# Designing a nanobody against a DUF1273 protein

The target is a DUF1273 domain-containing protein from Clostridia: MEATEKRSKTCCFSGHRELPAEKVQQLAAEIEKAVRKLITKHGVCYFGVGGAIGFDTLVAKVLFRMRKSEFPQIKVILVYPFDGYTRWWTREQKREYRMLLPKYDKVVCVVDQGGKEAYLLRNRHLVEGSSYCIYYCTRKEGGTAYTVSYAKARGLHMVGLHV

The starting nanobody, numbered sequentially like the target: EVQLVESGGGLVQPGGSLRLSCTTSTSISRFDQMGWYRQAPGKQRELVASILGRVIPKYADSMKGRFTISRDNARNTVFLEMNNLTTEDTAVYYCNAKKYPSMWDPNEYWGQGTQVTVSS

Backbone model:
Amino acid sequence: MEATEKRSKTCCFSGHRELPAEKVQQLAAEIEKAVRKLITKHGVCYFGVGGAIGFDTLVAKVLFRMRKSEFPQIKVILVYPFDGYTRWWTREQKREYRMLLPKYDKVVCVVDQGGKEAYLLRNRHLVEGSSYCIYYCTRKEGGTAYTVSYAKARGLHMVGLHV
Amino acid sequence: EVQLVESGGGLVQPGGSLRLSCTTSTSISRFDQMGWYRQAPGKQRELVASILGRVIPKYADSMKGRFTISRDNARNTVFLEMNNLTTEDTAVYYCNAKKYPSMWDPNEYWGQGTQVTVSS
Repeated sequence: MEATEKRSKTCCFSGHRELPAEKVQQLAAEIEKAVRKLITKHGVCYFGVGGAIGFDTLVAKVLFRMRKSEFPQIKVILVYPFDGYTRWWTREQKREYRMLLPKYDKVVCVVDQGGKEAYLLRNRHLVEGSSYCIYYCTRKEGGTAYTVSYAKARGLHMVGLHV
Repeated sequence: EVQLVESGGGLVQPGGSLRLSCTTSTSISRFDQMGWYRQAPGKQRELVASILGRVIPKYADSMKGRFTISRDNARNTVFLEMNNLTTEDTAVYYCNAKKYPSMWDPNEYWGQGTQVTVSS
């Protein structure tokens, strides 16, 4: 399958690093609903995930559960900004990250050396490799808002999650 | 220019073991994926094992836990440790490295291959 065809069957995600604890279960259900529709109605089979805490981690968990239980054909791709980007994470966040790592089907590192711009480049790589974007954005500014605007400008099929 | 050089192949009896090495001309830290493929006569090249994200080993189902992939960053080397070999493991083994400048279009590099022959 050529890169253009793969891109047409790829969904990326954008959301916040902080999630309201009381809404996490509802958000997971909304992610699953949106993902199922893209798989069954639009033939999406590739899912690009940024690997951050919060929304990205929640998405990865939902995708792996859905792959195991219902859609074994889907592939989950980790796109992360640079080696060591988890350096300052809590011990528990690092442990969860290590548990999830073996489950990814492909891993892509955006830049060799870190910096603030690496996160923006990672978000652009996700968008540029995709035709669909599922997002959770509750703020007018910040990395998620930027990524959502970039995806819209690039003509991606946008799916906003509201909880 | 990226060069991958395999070594450690040869003739071994069934039940035996071999350790393949792949040494690169550049740091192996620059690659998103490194791994081993093999091709038996008259068959298509197939994945044997790979390391994703520099730390995540993946194995083809047919290897049944007999093979171990590992890397040594200081020596720019990726290893394939093969145990309990059978005649079905006879093939040319190729080292492969990938770097993704975009999500879908990798730069892909191959070694020249090393022959592994399992025969009594």

All structures and binding effects described here come from computation, not experiment.

## CDR2 at the target's L101 and P102

Round 1 tests I56V, which is predicted to destabilize the complex. In the nanobody's CDR2, I56 packs against L101 and P102 of a target helix. Valine is one carbon smaller and may cover this nonpolar patch less well, although the variant cannot be placed reliably. The starting nanobody remains the working design.

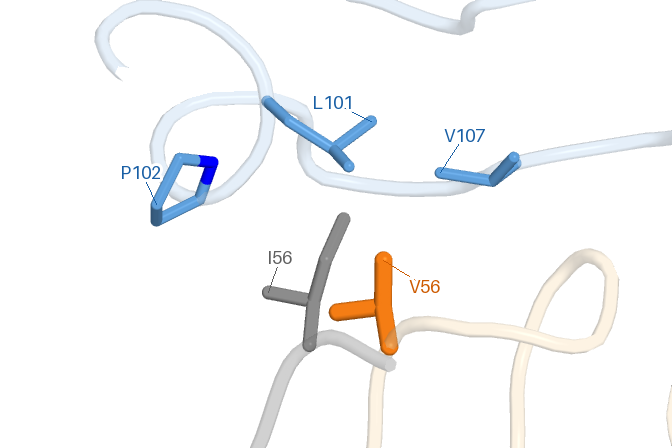
I56V near target L101, P102 and V107, with the old side chain gray, the new one orange and target residues blue. Throughout, dashed lines are the polar contacts of just the one model drawn; a bond that most other predictions lack is treated as absent in the text.

In round 2, I56K also comes out behind in the prediction, again with an uncertain binding mode. Lysine puts a flexible, charged chain where a compact hydrocarbon meets leucine and proline, probably a poor match. I56 stays.

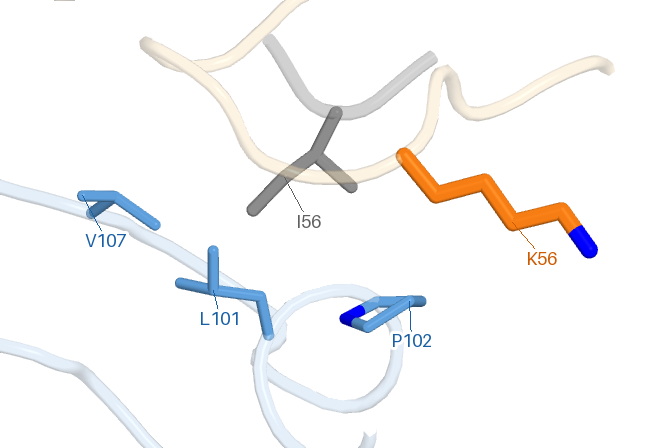
I56K, overlaid on the earlier pose, near target L101, P102 and V107.

## The target's K106–C109 strand and the surrounding loops

Round 3 introduces Y100K in CDR3, and computed binding goes down. Y100 lies against K106 and V108 on a target strand. No dependable pose emerges for the variant, but lysine removes the phenolic ring and may bring like charges together at K106. Tyrosine is retained.

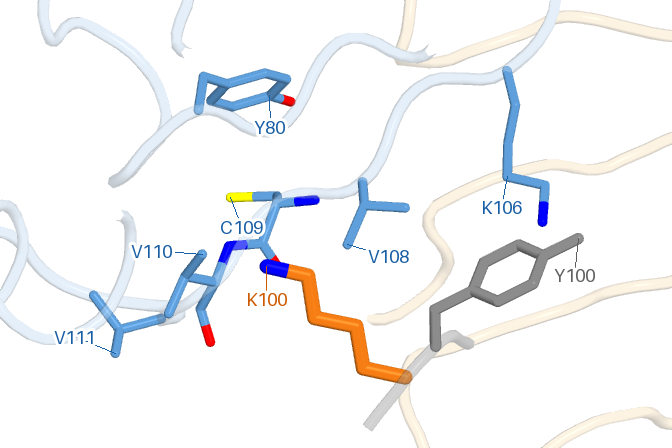
Y100K, overlaid on the earlier pose, near target K106, V108 and C109.

The round 4 replacement, Q33E in CDR1, is predicted to be beneficial. Neither glutamine nor glutamate makes a persistent contact with the target, so the contacts do not explain the gain. A longer-range attraction to the target's many basic residues is one possibility. E33 enters the working design.

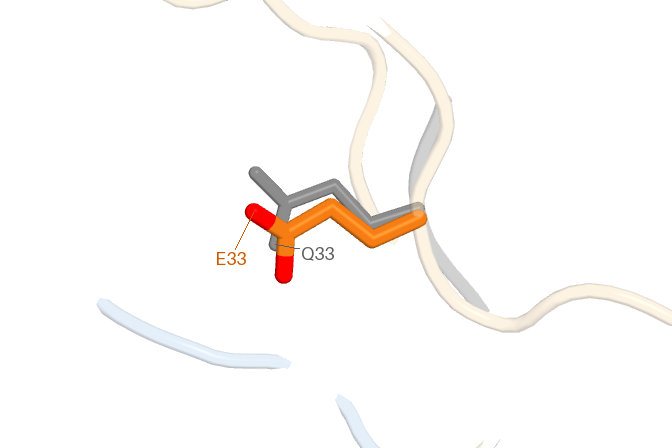
Q33E, with no target residue close enough to be drawn.

Round 5 repeats Y100K with E33 present, and it is predicted to be strongly deleterious. The tyrosine's packing against target K106 and V108 again gives way to an unresolved pose. The added negative charge does not make lysine acceptable here, and Y100 stays.

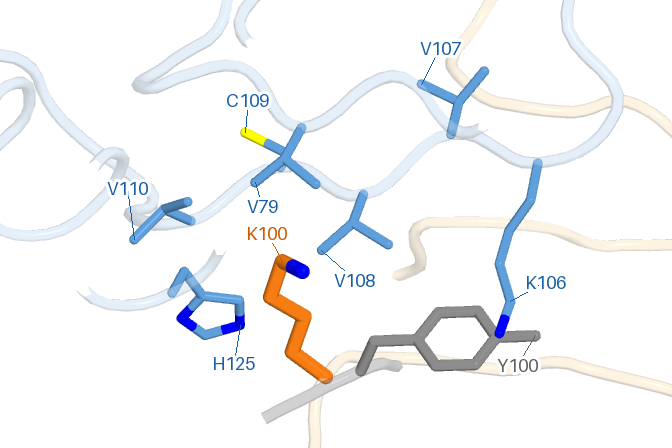
Y100K, overlaid on the earlier pose, near target K106, V108 and H125.

With L52F in round 6, computed binding falls sharply. L52, in CDR2, only grazes target Y104, D105, K106 and V107, where a loop runs into the strand. The variant has no reliable placement. What looks like room for more contact may be too tight for a larger side chain, and the replacement is dropped.

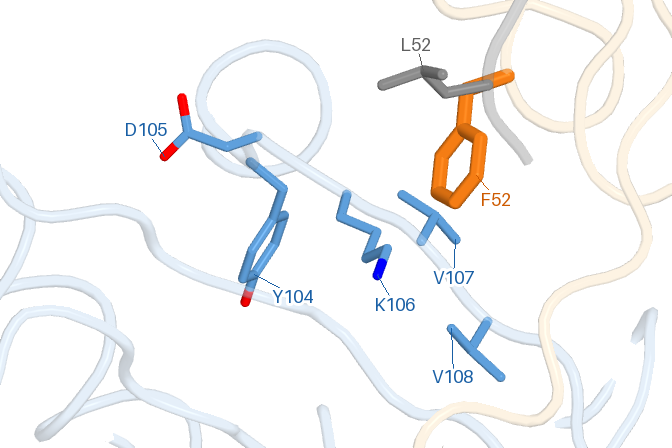
L52F, overlaid on the earlier pose, near target Y104 through V108.

## CDR3 at the target's H125–G129 helix

In round 7, S102T comes out ahead in the prediction. Both serine and threonine merely brush target H125, but the backbone hydrogen bond to that histidine moves from the nanobody's P101 to its M103. The extra methyl group may act by adjusting the loop's shape. T102 is carried forward.

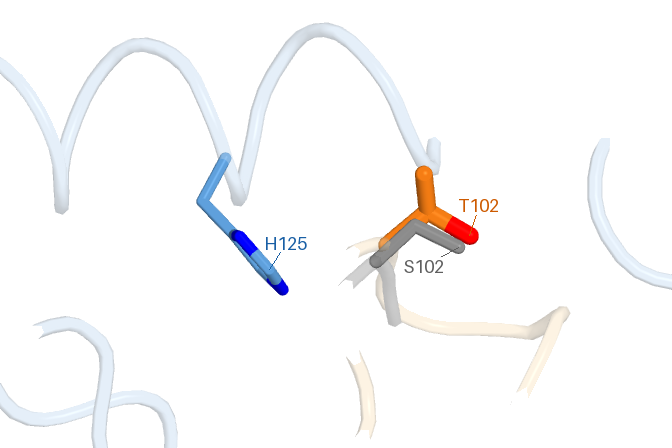
S102T beside target H125.

Round 8 tests W104V, which is predicted to destabilize the complex greatly. The nanobody's W104 packs against target A3, K6 and R7 in a helix and T10, Y46 and I77 in strands, and it hydrogen-bonds to the G129 backbone. Valine reaches only K6 and Y46, with a backbone hydrogen bond to K6.

The nanobody's M103 gains packing against target G48 and V79, and its D105 against A3, but hydrogen bonds from K99 to target C109 and from M103 to target K106 disappear. The large indole seems to position the whole loop, and it is kept.

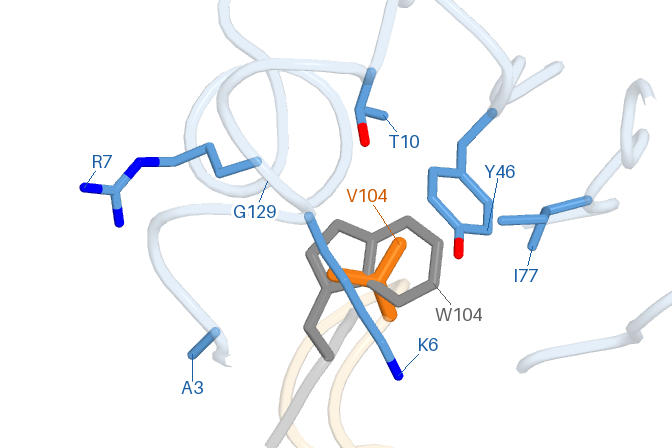
W104V among target A3, K6, R7, T10, Y46, I77 and G129.

M103L, in round 9, is predicted to stabilize the complex. Methionine packs against target L126 and G129, with backbone hydrogen bonds to K106 and H125. Leucine packs against I77, H125 and G129 and keeps only the K106 bond, while the neighboring W104 gains a hydrogen bond to target T10. The branched side chain may fit better between strand and helix. L103 joins the working design.

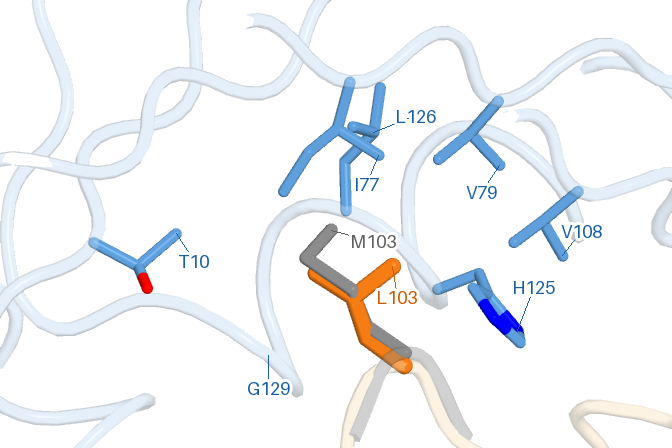
M103L among target I77, H125, L126 and G129.

## Contacts along the target's L101–C109 segment

Round 10 returns to I56V, and computed binding goes down. This time the variant can be placed, and valine touches the same target residues as isoleucine, L101 and P102. Keeping the same partners need not preserve the fit: the missing carbon probably means less buried surface. I56 remains.

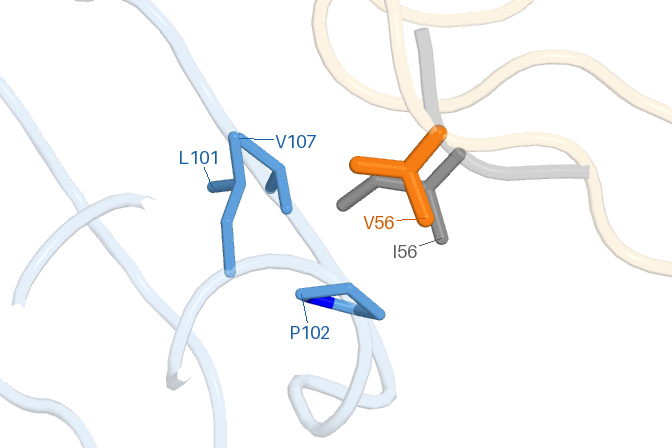
I56V near target L101, P102 and V107.

In round 11, Y100F comes out far behind in the prediction, with no trustworthy pose. Phenylalanine keeps the ring that lies against target K106 and V108 and removes only the hydroxyl. Together with the lysine results, this suggests that the whole phenol matters, although the working design's packing contacts do not explain why. Y100 is kept.

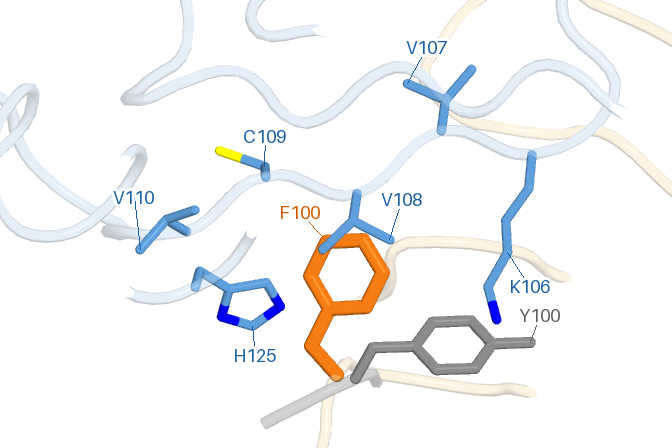
Y100F, overlaid on the earlier pose, near target K106, V108 and H125.

Round 12 makes the CDR1 replacement D32G, predicted to be highly deleterious. D32 packs against target V108 and hydrogen-bonds to the backbone of C109. Glycine has no side chain for either task and may also loosen the loop. The binding mode becomes uncertain, and D32 stays.

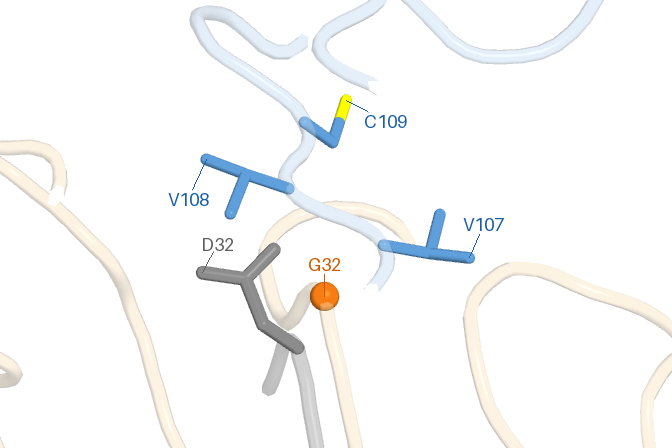
D32G beside target V107, V108 and C109.

## CDR3 near the target's H125 and E128

With T102L in round 13, computed binding goes up. Threonine lightly touches target H125, and leucine extends this faint contact to E128. Nearby, the nanobody's Y100 gains a hydrogen bond to target K106, and the backbones of its Y100 and P101 gain bonds to H125. L103 loses its backbone bond to K106.

As with S102T, the benefit may come from how the loop sits more than from direct packing. L102 is adopted.

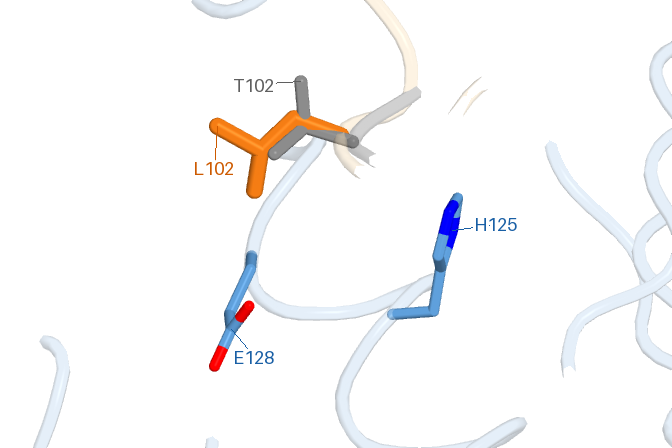
T102L beside target H125 and E128.

## The target's central strand and N-terminal helix

Round 14 tests L52R, which is predicted to destabilize the complex severely. Leucine makes only glancing contact with target Y104, D105 and K106. Arginine could in principle pair with D105, but no reliable pose supports this. Like phenylalanine, it may demand too much space, and its charge could also be unwelcome near K106. L52 remains.

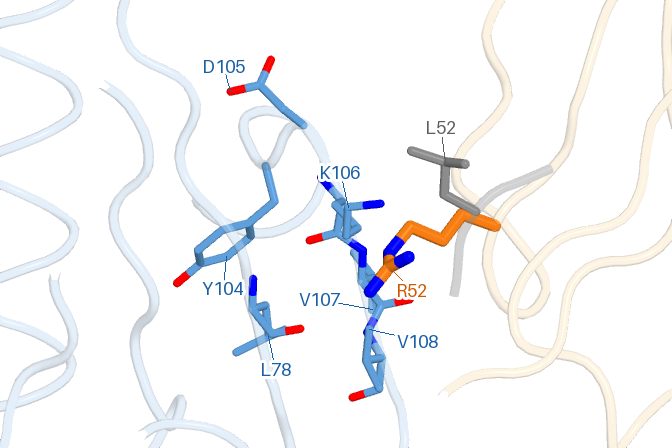
L52R, overlaid on the earlier pose, near target Y104, D105 and K106.

D32M, in round 15, comes out far behind in the prediction and cannot be positioned with confidence. Methionine could offer nonpolar surface to target V108, but it is a poor substitute for a carboxylate bonding to the C109 backbone. Since glycine also fares badly, that polar contact is the likely requirement. D32 is retained.

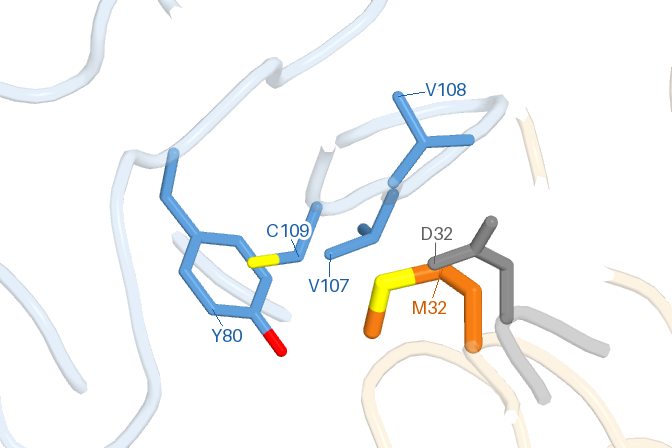
D32M near target Y80, V108 and C109.

In round 16, W104L sends computed binding steeply down, leaving the pose unresolved. The tryptophan now packs against target A3, K6, R7, T10, Y46, I77, K106 and G129, with hydrogen bonds to T10 and the G129 backbone. Leucine, like valine, lacks the indole's breadth and its NH group, so hydrophobicity alone appears insufficient. W104 stays.

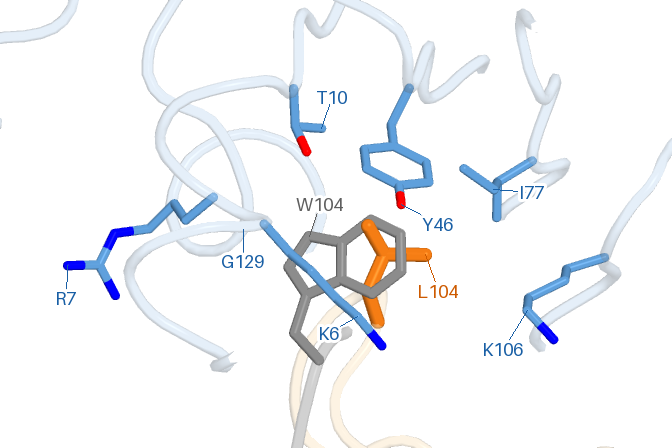
W104L among target K6, R7, T10, Y46, I77, K106 and G129.

Round 17 introduces L52K, predicted to be strongly deleterious. Leucine's light contact with target Y104, D105 and K106 gives way to an ill-defined binding mode. Aromatic and basic replacements all lose here, so charge cannot be the sole cause. Each reaches farther than leucine, making crowding a plausible shared explanation. The working design is unchanged.

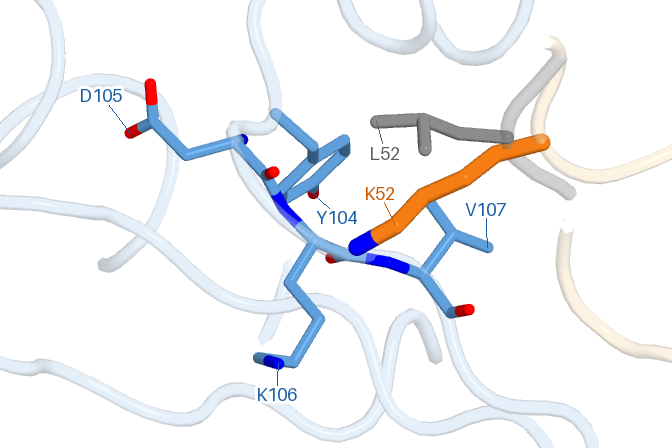
L52K, overlaid on the earlier pose, near target Y104 through V107.

## The resulting complex

The best design, from round 13, carries Q33E+S102L+M103L relative to the start. It comes out far ahead of the starting nanobody in the prediction, with a confidently modelled interface.

Its sequence is: EVQLVESGGGLVQPGGSLRLSCTTSTSISRFDEMGWYRQAPGKQRELVASILGRVIPKYADSMKGRFTISRDNARNTVFLEMNNLTTEDTAVYYCNAKKYPLLWDPNEYWGQGTQVTVSS

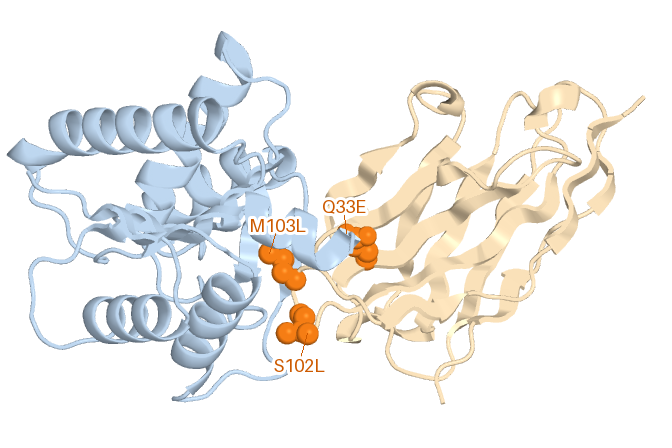
The final complex, with the target pale blue, the nanobody pale orange and side chains that differ from the start as orange spheres.

## What this target asks of a binder

The predictions favor tryptophan at nanobody position 104, spanning the site formed by the target's N-terminal helix, T10, Y46, I77 and G129. Along the target's K106–C109 strand, they favor tyrosine at 100, complete with its hydroxyl, and aspartate at 32 to bond to the backbone. Isoleucine at 56 best covers the target's L101 and P102 among the residues tried.

The modelled interface also uses nanobody R54 in a salt bridge with target D83, K58 bonding to the backbone of target P102 and Y104, K99 to that of C109, and the P101 backbone bonding to target H125. These positions were not varied.

Predicted gains come from leucine at nanobody positions 102 and 103, beside the H125 helix, and from glutamate at 33, outside direct contact. The predictions argue against small aliphatic residues at 104, lysine or phenylalanine at 100, glycine or methionine at 32, and valine or lysine at 56. They also favor keeping leucine at 52 over longer or bulkier side chains, however light its contact appears.